Minibinder design against a Sebaldella barstar domain-containing protein

The target is a barstar (barnase inhibitor) domain-containing protein from Sebaldella.

Target sequence: MKILSYKPREEKYGFILFSAKFGDRWDSIKEEDHIFIYSSDFEHITESVKSIYPFADPETKEIQEFFDACGMNCIPAVEWSKILIDLYKKEYKDIYLQRFIENFCNWIMDKKSDSDEIMIWGTL

Starting minibinder sequence: MSARLVRRVETLIEVFRDEFDDDDYRAFQDMLRHFRSRARDFGDDPFFYMFKLRFEIQRVVREKRRRRRARERRQ

The two are predicted to dock like this:
Amino acid sequence: MKILSYKPREEKYGFILFSAKFGDRWDSIKEEDHIFIYSSDFEHITESVKSIYPFADPETKEIQEFFDACGMNCIPAVEWSKILIDLYKKEYKDIYLQRFIENFCNWIMDKKSDSDEIMIWGTL
Amino acid sequence: MSARLVRRVETLIEVFRDEFDDDDYRAFQDMLRHFRSRARDFGDDPFFYMFKLRFEIQRVVREKRRRRRARERRQ
Repeated sequence: MKILSYKPREEKYGFILFSAKFGDRWDSIKEEDHIFIYSSDFEHITESVKSIYPFADPETKEIQEFFDACGMNCIPAVEWSKILIDLYKKEYKDIYLQRFIENFCNWIMDKKSDSDEIMIWGTL
Repeated sequence: MSARLVRRVETLIEVFRDEFDDDDYRAFQDMLRHFRSRARDFGDDPFFYMFKLRFEIQRVVREKRRRRRARERRQ
């Protein structure tokens, strides 16, 4: 499992991100198709993720009210496009933080181009 | 950390029992039992297995909700 990091604290909790197509089952998930980000590093992304809520789940039509840091957040590719735009609007004075955000956005762009959604599982 | 995550997934299965039919519930319990056995007998890190189980739970819940909404449209 790839870890994407900037300046993680001494911690074990974080977020798993992975891509899927509608209809995928658990046995189609490959270890190389997901990343892990420590909780402290994910703080730099959280506000941009929260900005897309509420939205309608395209599969169930149910409104997703909030980002759940302790749950499975199924975010469709069209909402990820909004998150990426929000991340790109921000200025990052720390060159290592900017590189981390760029690496994250590049991973998201790569995975969303061949998937229906990218999920965020919070292990908090 | 892994023990905490396992407990959370176990709790989720039971809290949302009414979302699952008997076949789904049995499948989740079989997966859980299998993954615990792997961790105990081979020292496997249960983290990735719990992730797979959590994914499958989400898939089933979303499918049930999609079907419920479709039925509600057929008044």

All structures and changes in binding described here come from computation, not from measurement.

The first variant pairs p.Phe47Val with p.Phe51Leu, and the likely effect is much weaker binding than in the starting design, which serves as the reference. Both rings belong to binder helix 3: Phe47 rests on target Ile16 and Thr123, and Phe51 on target Ile16, Phe18, Ile29 and Trp121. The variant cannot be placed reliably on the target. Shrinking both side chains may leave this largely hydrophobic patch underfilled, though neither swap can be blamed individually.

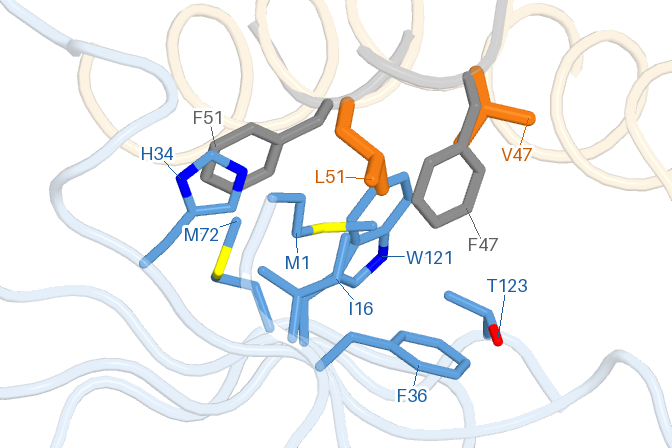
Swaps p.Phe51Leu and p.Phe47Val overlaid on the reference pose near target Ile16, His34, Trp121 and Thr123, with old side chains gray, new ones orange and target residues blue. Throughout, dashed lines are the polar contacts of just the one model drawn; the description keeps to bonds found in a majority of the models.

In silico, p.Met1Tyr with p.Arg62Val should lower affinity for the target. The binder's N-terminal Met1 touches target Lys12, while Arg62 in helix 3 forms salt bridges with target Asp57 and Glu117. The variant's binding mode is uncertain. Valine is too short to reach those carboxylates and has no charge to offer them, a plausible cause of the decline, but the tyrosine may also contribute.

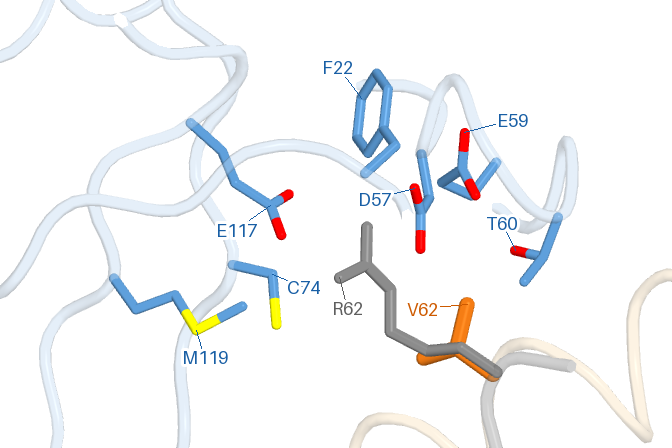
Swap p.Arg62Val overlaid on the reference pose near target Asp57, Cys74 and Glu117.

Calculations indicate that p.Arg8Ile strongly disfavors complex formation. From binder helix 1, Arg8 donates hydrogen bonds to the backbone of target Cys70, Thr123 and Leu124, tying a loop and the C-terminal tail to the binder. Isoleucine has no side-chain donor, and no dependable pose emerges. As the only swap here, it suggests that these polar links are central to the interface.

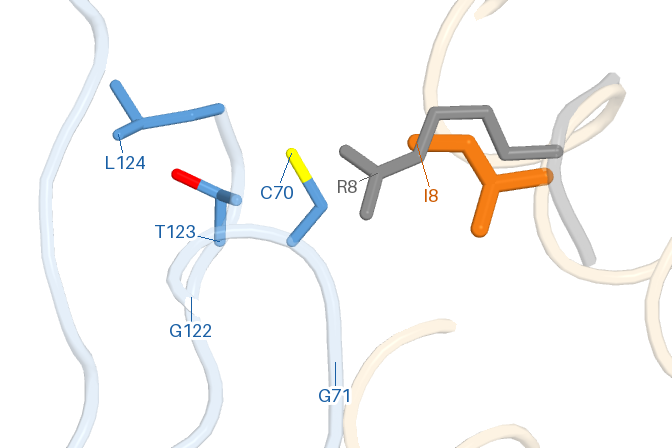
Swap p.Arg8Ile overlaid on the reference pose near target Cys70, Thr123 and Leu124.

Relative to the reference, p.Gln58Asp with p.Arg69Asp seems to disfavor binding. In helix 3, Gln58 lies against target Met72 and Cys74, and Arg69 against target Lys61. The model gives no trustworthy placement for the variant. Both swaps shorten a side chain and add negative charge near a target surface that already carries Asp57, Glu59 and Glu62, so repulsion or lost packing could be responsible.

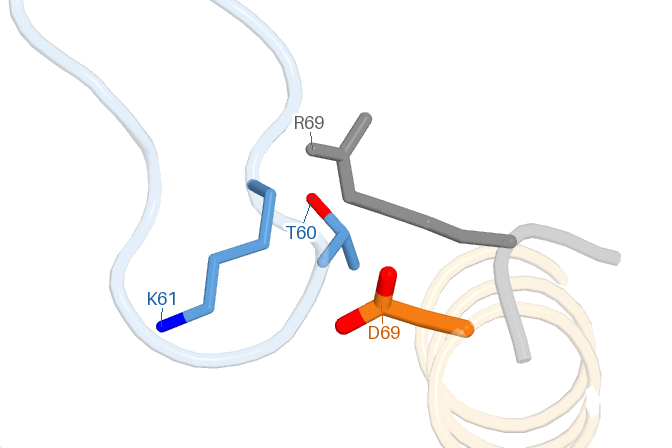
Swap p.Arg69Asp with target Thr60 and Lys61.

The likely effect of p.Arg8Trp with p.Arg66Asn is that binding gets much weaker. Binder Arg8 holds the target backbone at Cys70 and the tail, and Arg66, late in helix 3, leans on target Glu59. The variant's position on the target is unresolved. Tryptophan's rigid ring has a lone NH and probably cannot reproduce arginine's spread of hydrogen bonds, although the asparagine's share of the loss is unknown.

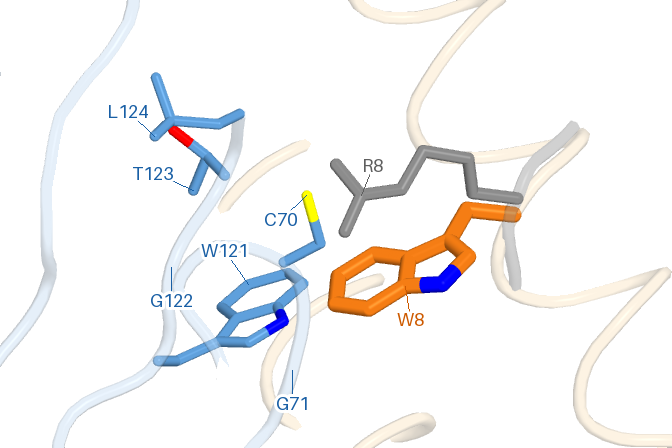
Swap p.Arg8Trp overlaid on the reference pose near target Cys70, Thr123 and Leu124.

In silico, p.Phe55Gly should reduce affinity. Phe55 projects from the middle of binder helix 3 into a pocket lined by target Phe18, Ala20, Asp24, Arg25, Trp26, Ile29 and Met119. No reliable complex is predicted with glycine, which would leave the pocket empty and also tends to destabilize helices.

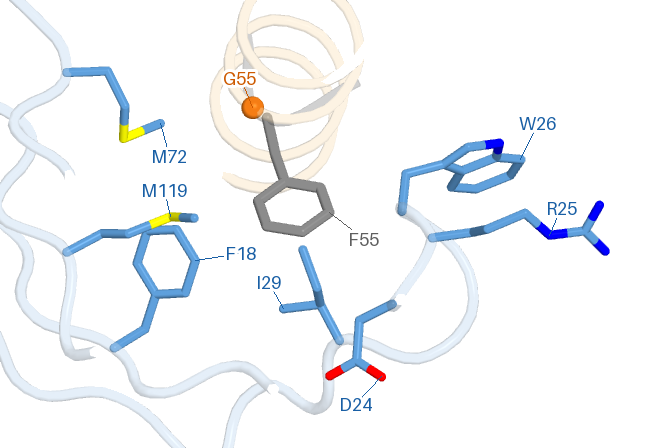
Swap p.Phe55Gly overlaid on the reference pose near target Phe18, Trp26, Ile29 and Met119.

Calculations indicate that p.Arg54Asp strongly favors complex formation, and this variant becomes the reference. Arg54 in helix 3 lies against target Met72 and Trp121. Aspartate keeps those contacts and adds a hydrogen bond to Trp121, whose indole NH is a natural partner for a carboxylate. Binder Phe47 and Met50 also reach Trp121 now, and Leu5 meets target Thr123, while some contacts with target Tyr13, Ile29 and His34 disappear. The shorter side chain may let the helix settle more snugly around the tryptophan.

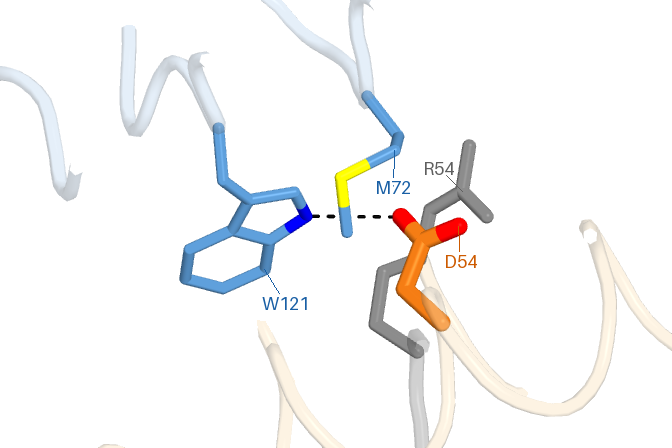
Swap p.Arg54Asp with target Met72 and Trp121.

Against this new reference, p.Arg65Ile seems to disfavor complex formation sharply. Arg65, toward the end of helix 3, contacts target Thr60 and makes a salt bridge with target Glu62. Isoleucine still touches both but cannot pair with the charge. Binder Arg69 picks up a salt bridge to Glu62 and a hydrogen bond to the Thr60 backbone, apparently without making up the loss, and Leu5 leaves target Thr123.

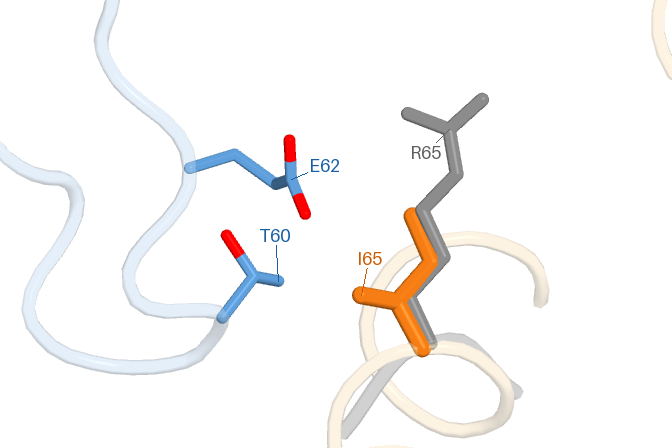
Swap p.Arg65Ile with target Thr60 and Glu62.

The likely effect of p.Phe35Ser with p.Phe48Met is a large drop in binding. Phe35 in binder helix 2 covers part of target Trp26, and serine makes no lasting contact with the target. In helix 3, Phe48 only grazes target Glu31, whereas methionine reaches target Met1 and His34. Uncovering Trp26 may outweigh that gain, but the binder's Met1 and Leu5 lose contacts too, so the cause is not isolated.

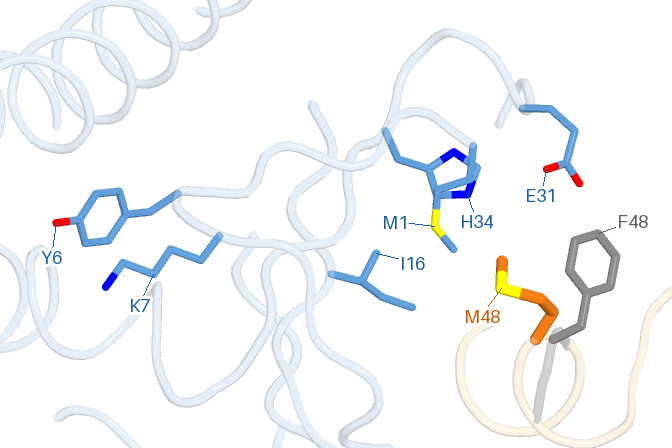
Swap p.Phe48Met with target Met1, Glu31 and His34.

In silico, p.Met31Glu with p.Phe47Val should leave affinity about the same, and the reference stays. Met31 in helix 2 rests on target Trp26, which glutamate hardly reaches. Valine at binder position 47 trades firm contact with target Trp121 and Thr123 for a light touch on these and Ile16. The contacts do not explain the tolerance well, but they suggest that neither original side chain is indispensable in this background.

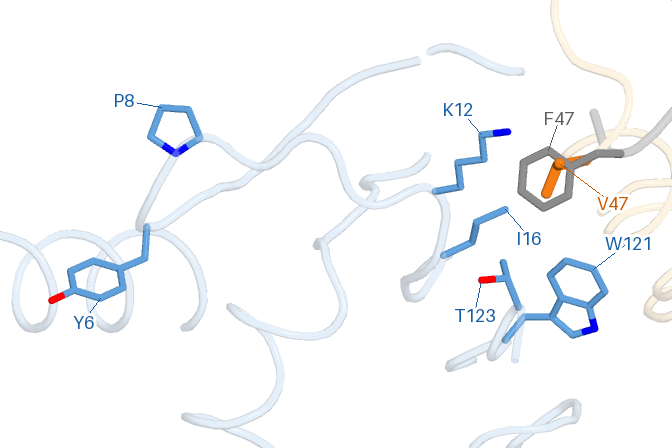
Swap p.Phe47Val with target Ile16, Trp121 and Thr123.

Calculations indicate that p.Lys52Arg with p.Gln58Phe, both in helix 3, strongly disfavors complex formation. In the reference, Lys52 lies along target Trp26 and forms a salt bridge with target Glu31. Arginine keeps the Trp26 contact but loses the bridge, despite carrying the same charge. Phenylalanine touches target Met72, as Gln58 does, while binder Asp54 loses contact with that methionine. Either the missing ion pair or crowding by the new ring could account for the result.

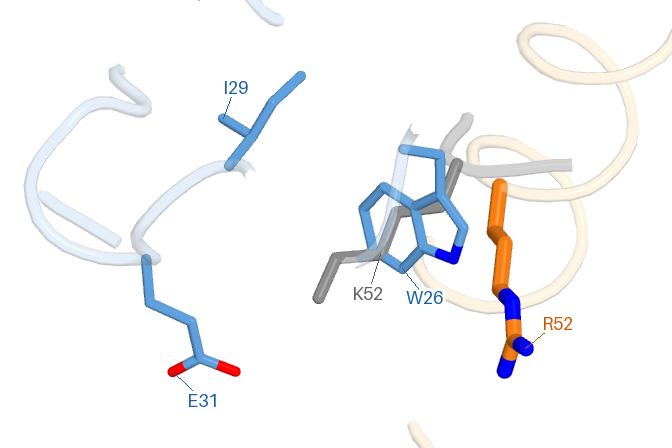
Swap p.Lys52Arg with target Trp26, Ile29 and Glu31.

Relative to the reference, p.Phe48Tyr with p.Arg62Leu seems to weaken binding greatly. Binder Phe48 has only a glancing contact with target Glu31, while Arg62 bridges target Asp57 and Glu117. No convincing pose is found. Putting leucine beside these acidic residues is the more obvious suspect and fits the earlier valine result, though the tyrosine is not tested separately.

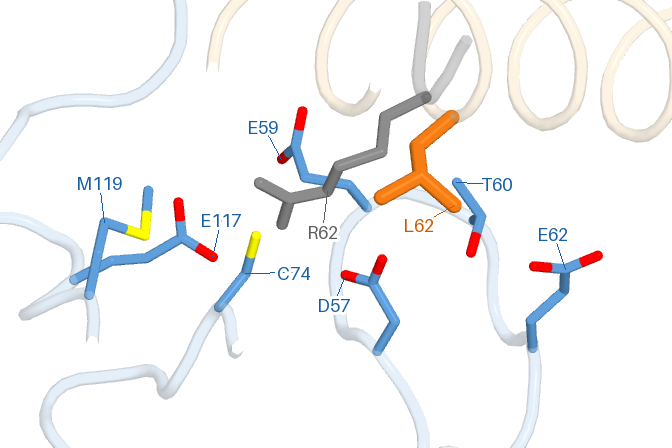
Swap p.Arg62Leu overlaid on the reference pose near target Asp57, Cys74 and Glu117.

The likely effect of p.Phe47Tyr with p.Phe55Val is that binding gets far weaker. Binder Tyr47 retains the contacts with target Trp121 and Thr123 and adds Ile16. Val55 still touches target Phe18, Trp26 and Ile29 and picks up Met72, but no longer reaches Ala20, Asp24, Arg25 or Met119. The hydrogen bond from binder Glu56 to the target Trp26 backbone also goes. As with glycine, an underfilled pocket is a reasonable explanation, although the swap at position 47 may play a part.

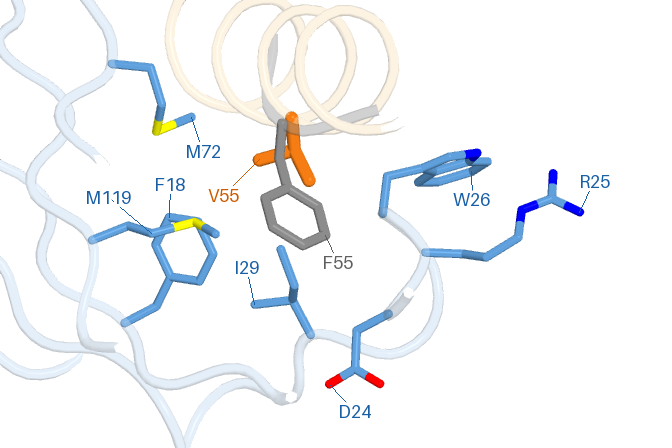
Swap p.Phe55Val with target Phe18, Trp26, Ile29 and Met119.

In silico, p.Phe47Leu with p.Phe55Tyr should raise affinity, and both swaps pass into the new reference. Binder Leu47 preserves the contacts with target Trp121 and Thr123. Tyr55 occupies the phenylalanine's pocket, giving up contact with target Arg25 but adding a hydrogen bond to the backbone of target Asp24. A ring that fills the hydrophobic space and offers a hydroxyl to its polar edge appears well suited here, though the credit belongs to the pair.

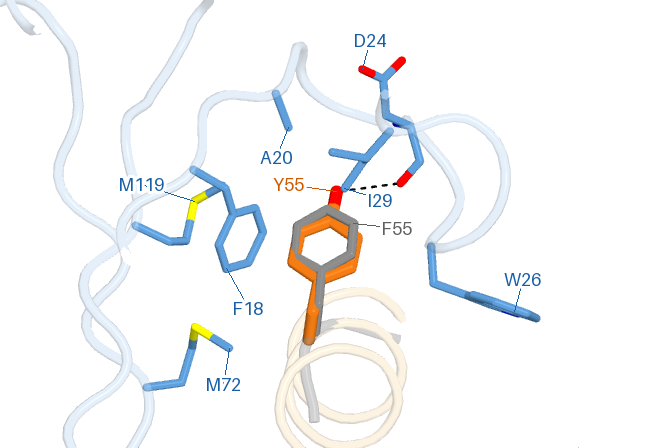
Swap p.Phe55Tyr with target Phe18, Asp24, Trp26 and Met119.

Calculations indicate that p.Arg65Leu strongly disfavors complex formation. Leucine keeps the arginine's contact with target Thr60 but loses target Glu62 altogether, salt bridge included. Farther away, binder Leu5 and Phe35 slip off target Thr123 and Trp26. Isoleucine and leucine each fare badly as single swaps, which points to a need for positive charge at binder position 65.

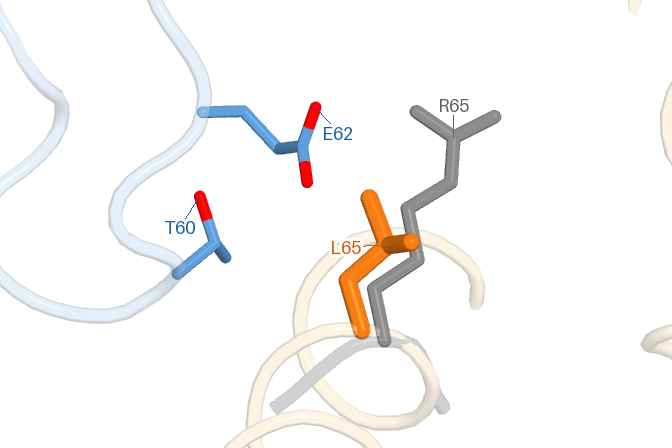
Swap p.Arg65Leu with target Thr60 and Glu62.

Relative to the reference, p.Leu5Val with p.Arg62Met seems to disfavor binding heavily. Leu5 in helix 1 touches target Thr123, and binder Arg62 still pairs with target Asp57 and Glu117. The variant has no well-defined placement. Methionine approaches arginine's length but lacks its charge, so the pattern across valine, leucine and methionine suggests that the salt bridges matter, even though each comes with a second swap.

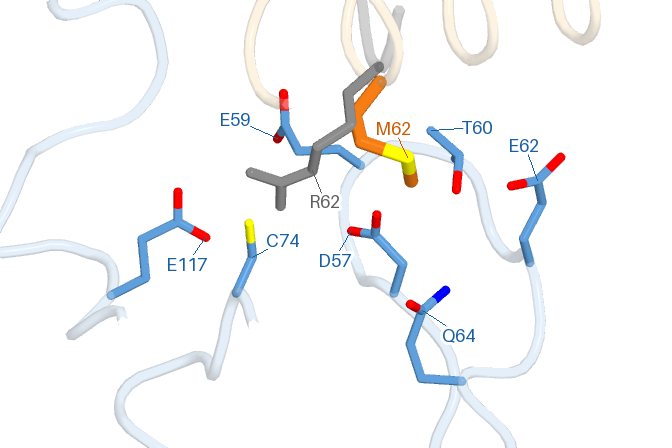
Swap p.Arg62Met overlaid on the reference pose near target Asp57, Cys74 and Glu117.

The likely effect of p.Phe42Ser with p.Phe51Leu is that binding gets stronger, and this variant takes over as the reference. Position 42 in binder helix 2 has no persistent target contact with either residue. Leu51 keeps target Ile16, Phe18 and Trp121 but releases target Met1 and His34, and binder Phe48 now rests on target Glu31 and His34. The smaller leucine may make room for that neighboring ring, or serine may act through the binder's own fold. The same p.Phe51Leu swap appears in the much poorer first variant, so its value probably depends on the surrounding residues.

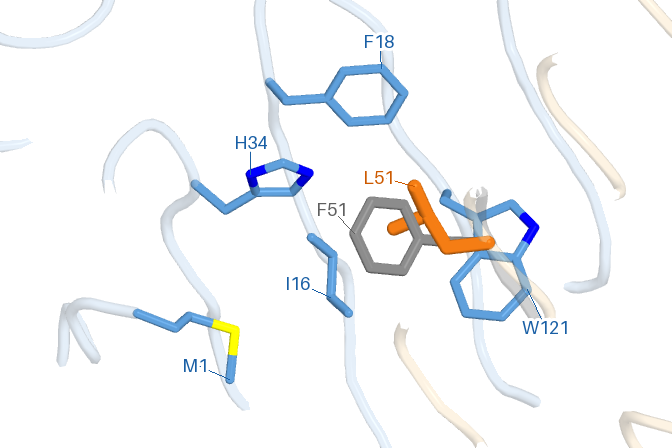
Swap p.Phe51Leu with target Ile16, Phe18, His34 and Trp121.

In silico, p.Arg8Leu should lower affinity substantially. In this reference, binder Arg8 hydrogen-bonds to the backbone of target Cys70, Gly122 and Leu124. Leucine holds no stable contact with the target, and binder Met1 loses target Lys12. Together with the isoleucine and tryptophan results, this suggests that hydrophobic bulk cannot replace arginine's hydrogen bonds.

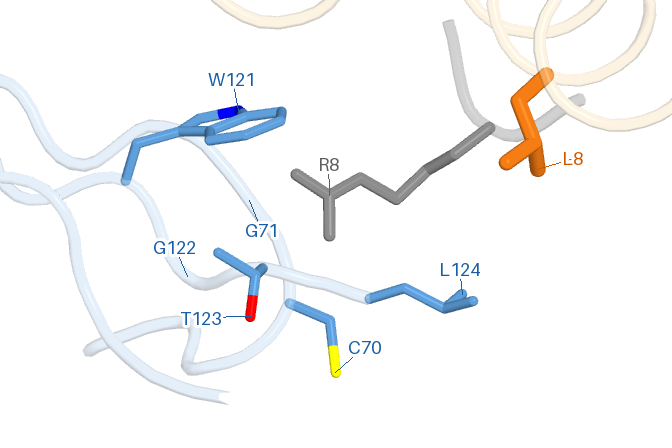
Swap p.Arg8Leu with target Cys70, Gly122 and Leu124.

The best design overall carries p.Phe42Ser, p.Phe47Leu, p.Phe51Leu, p.Arg54Asp and p.Phe55Tyr. It is predicted to bind far better than the starting design, and its interface is modelled with confidence.

Final sequence: MSARLVRRVETLIEVFRDEFDDDDYRAFQDMLRHFRSRARDSGDDPLFYMLKLDYEIQRVVREKRRRRRARERRQ

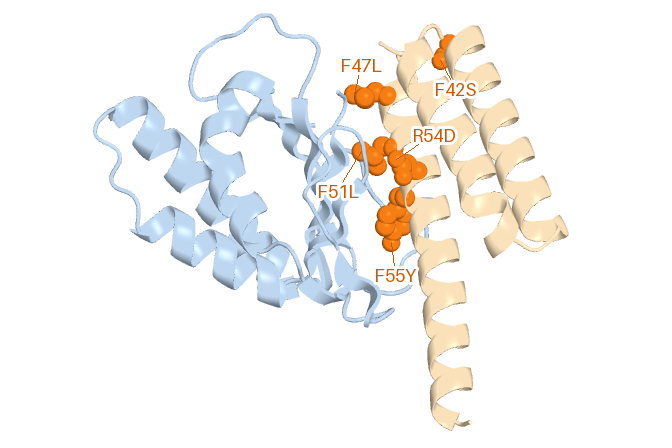
The whole final complex, with the target pale blue, the binder pale orange and side chains that differ from the start as orange spheres.

The predictions favor a binder whose third helix lays a hydrophobic face on the target, secured by specific polar contacts. Binder position 55 calls for an aromatic ring in the pocket around target Phe18, Trp26 and Met119, with tyrosine able to reach the Asp24 backbone. Aspartate at position 54, hydrogen-bonded to target Trp121, is the clearest individual gain. Leucines at positions 47 and 51 suit the patch around target Ile16 and Trp121 in the final background, and Phe35 and Lys52 are worth keeping beside target Trp26, though the evidence for these comes from paired swaps.

The predictions also favor arginine at binder position 8 for the target's Cys70 loop and C-terminal backbone, at position 62 for target Asp57 and Glu117, and at position 65 for target Glu62. They argue against hydrophobic replacements for these arginines, small side chains at position 55, and aspartates at positions 58 and 69 together.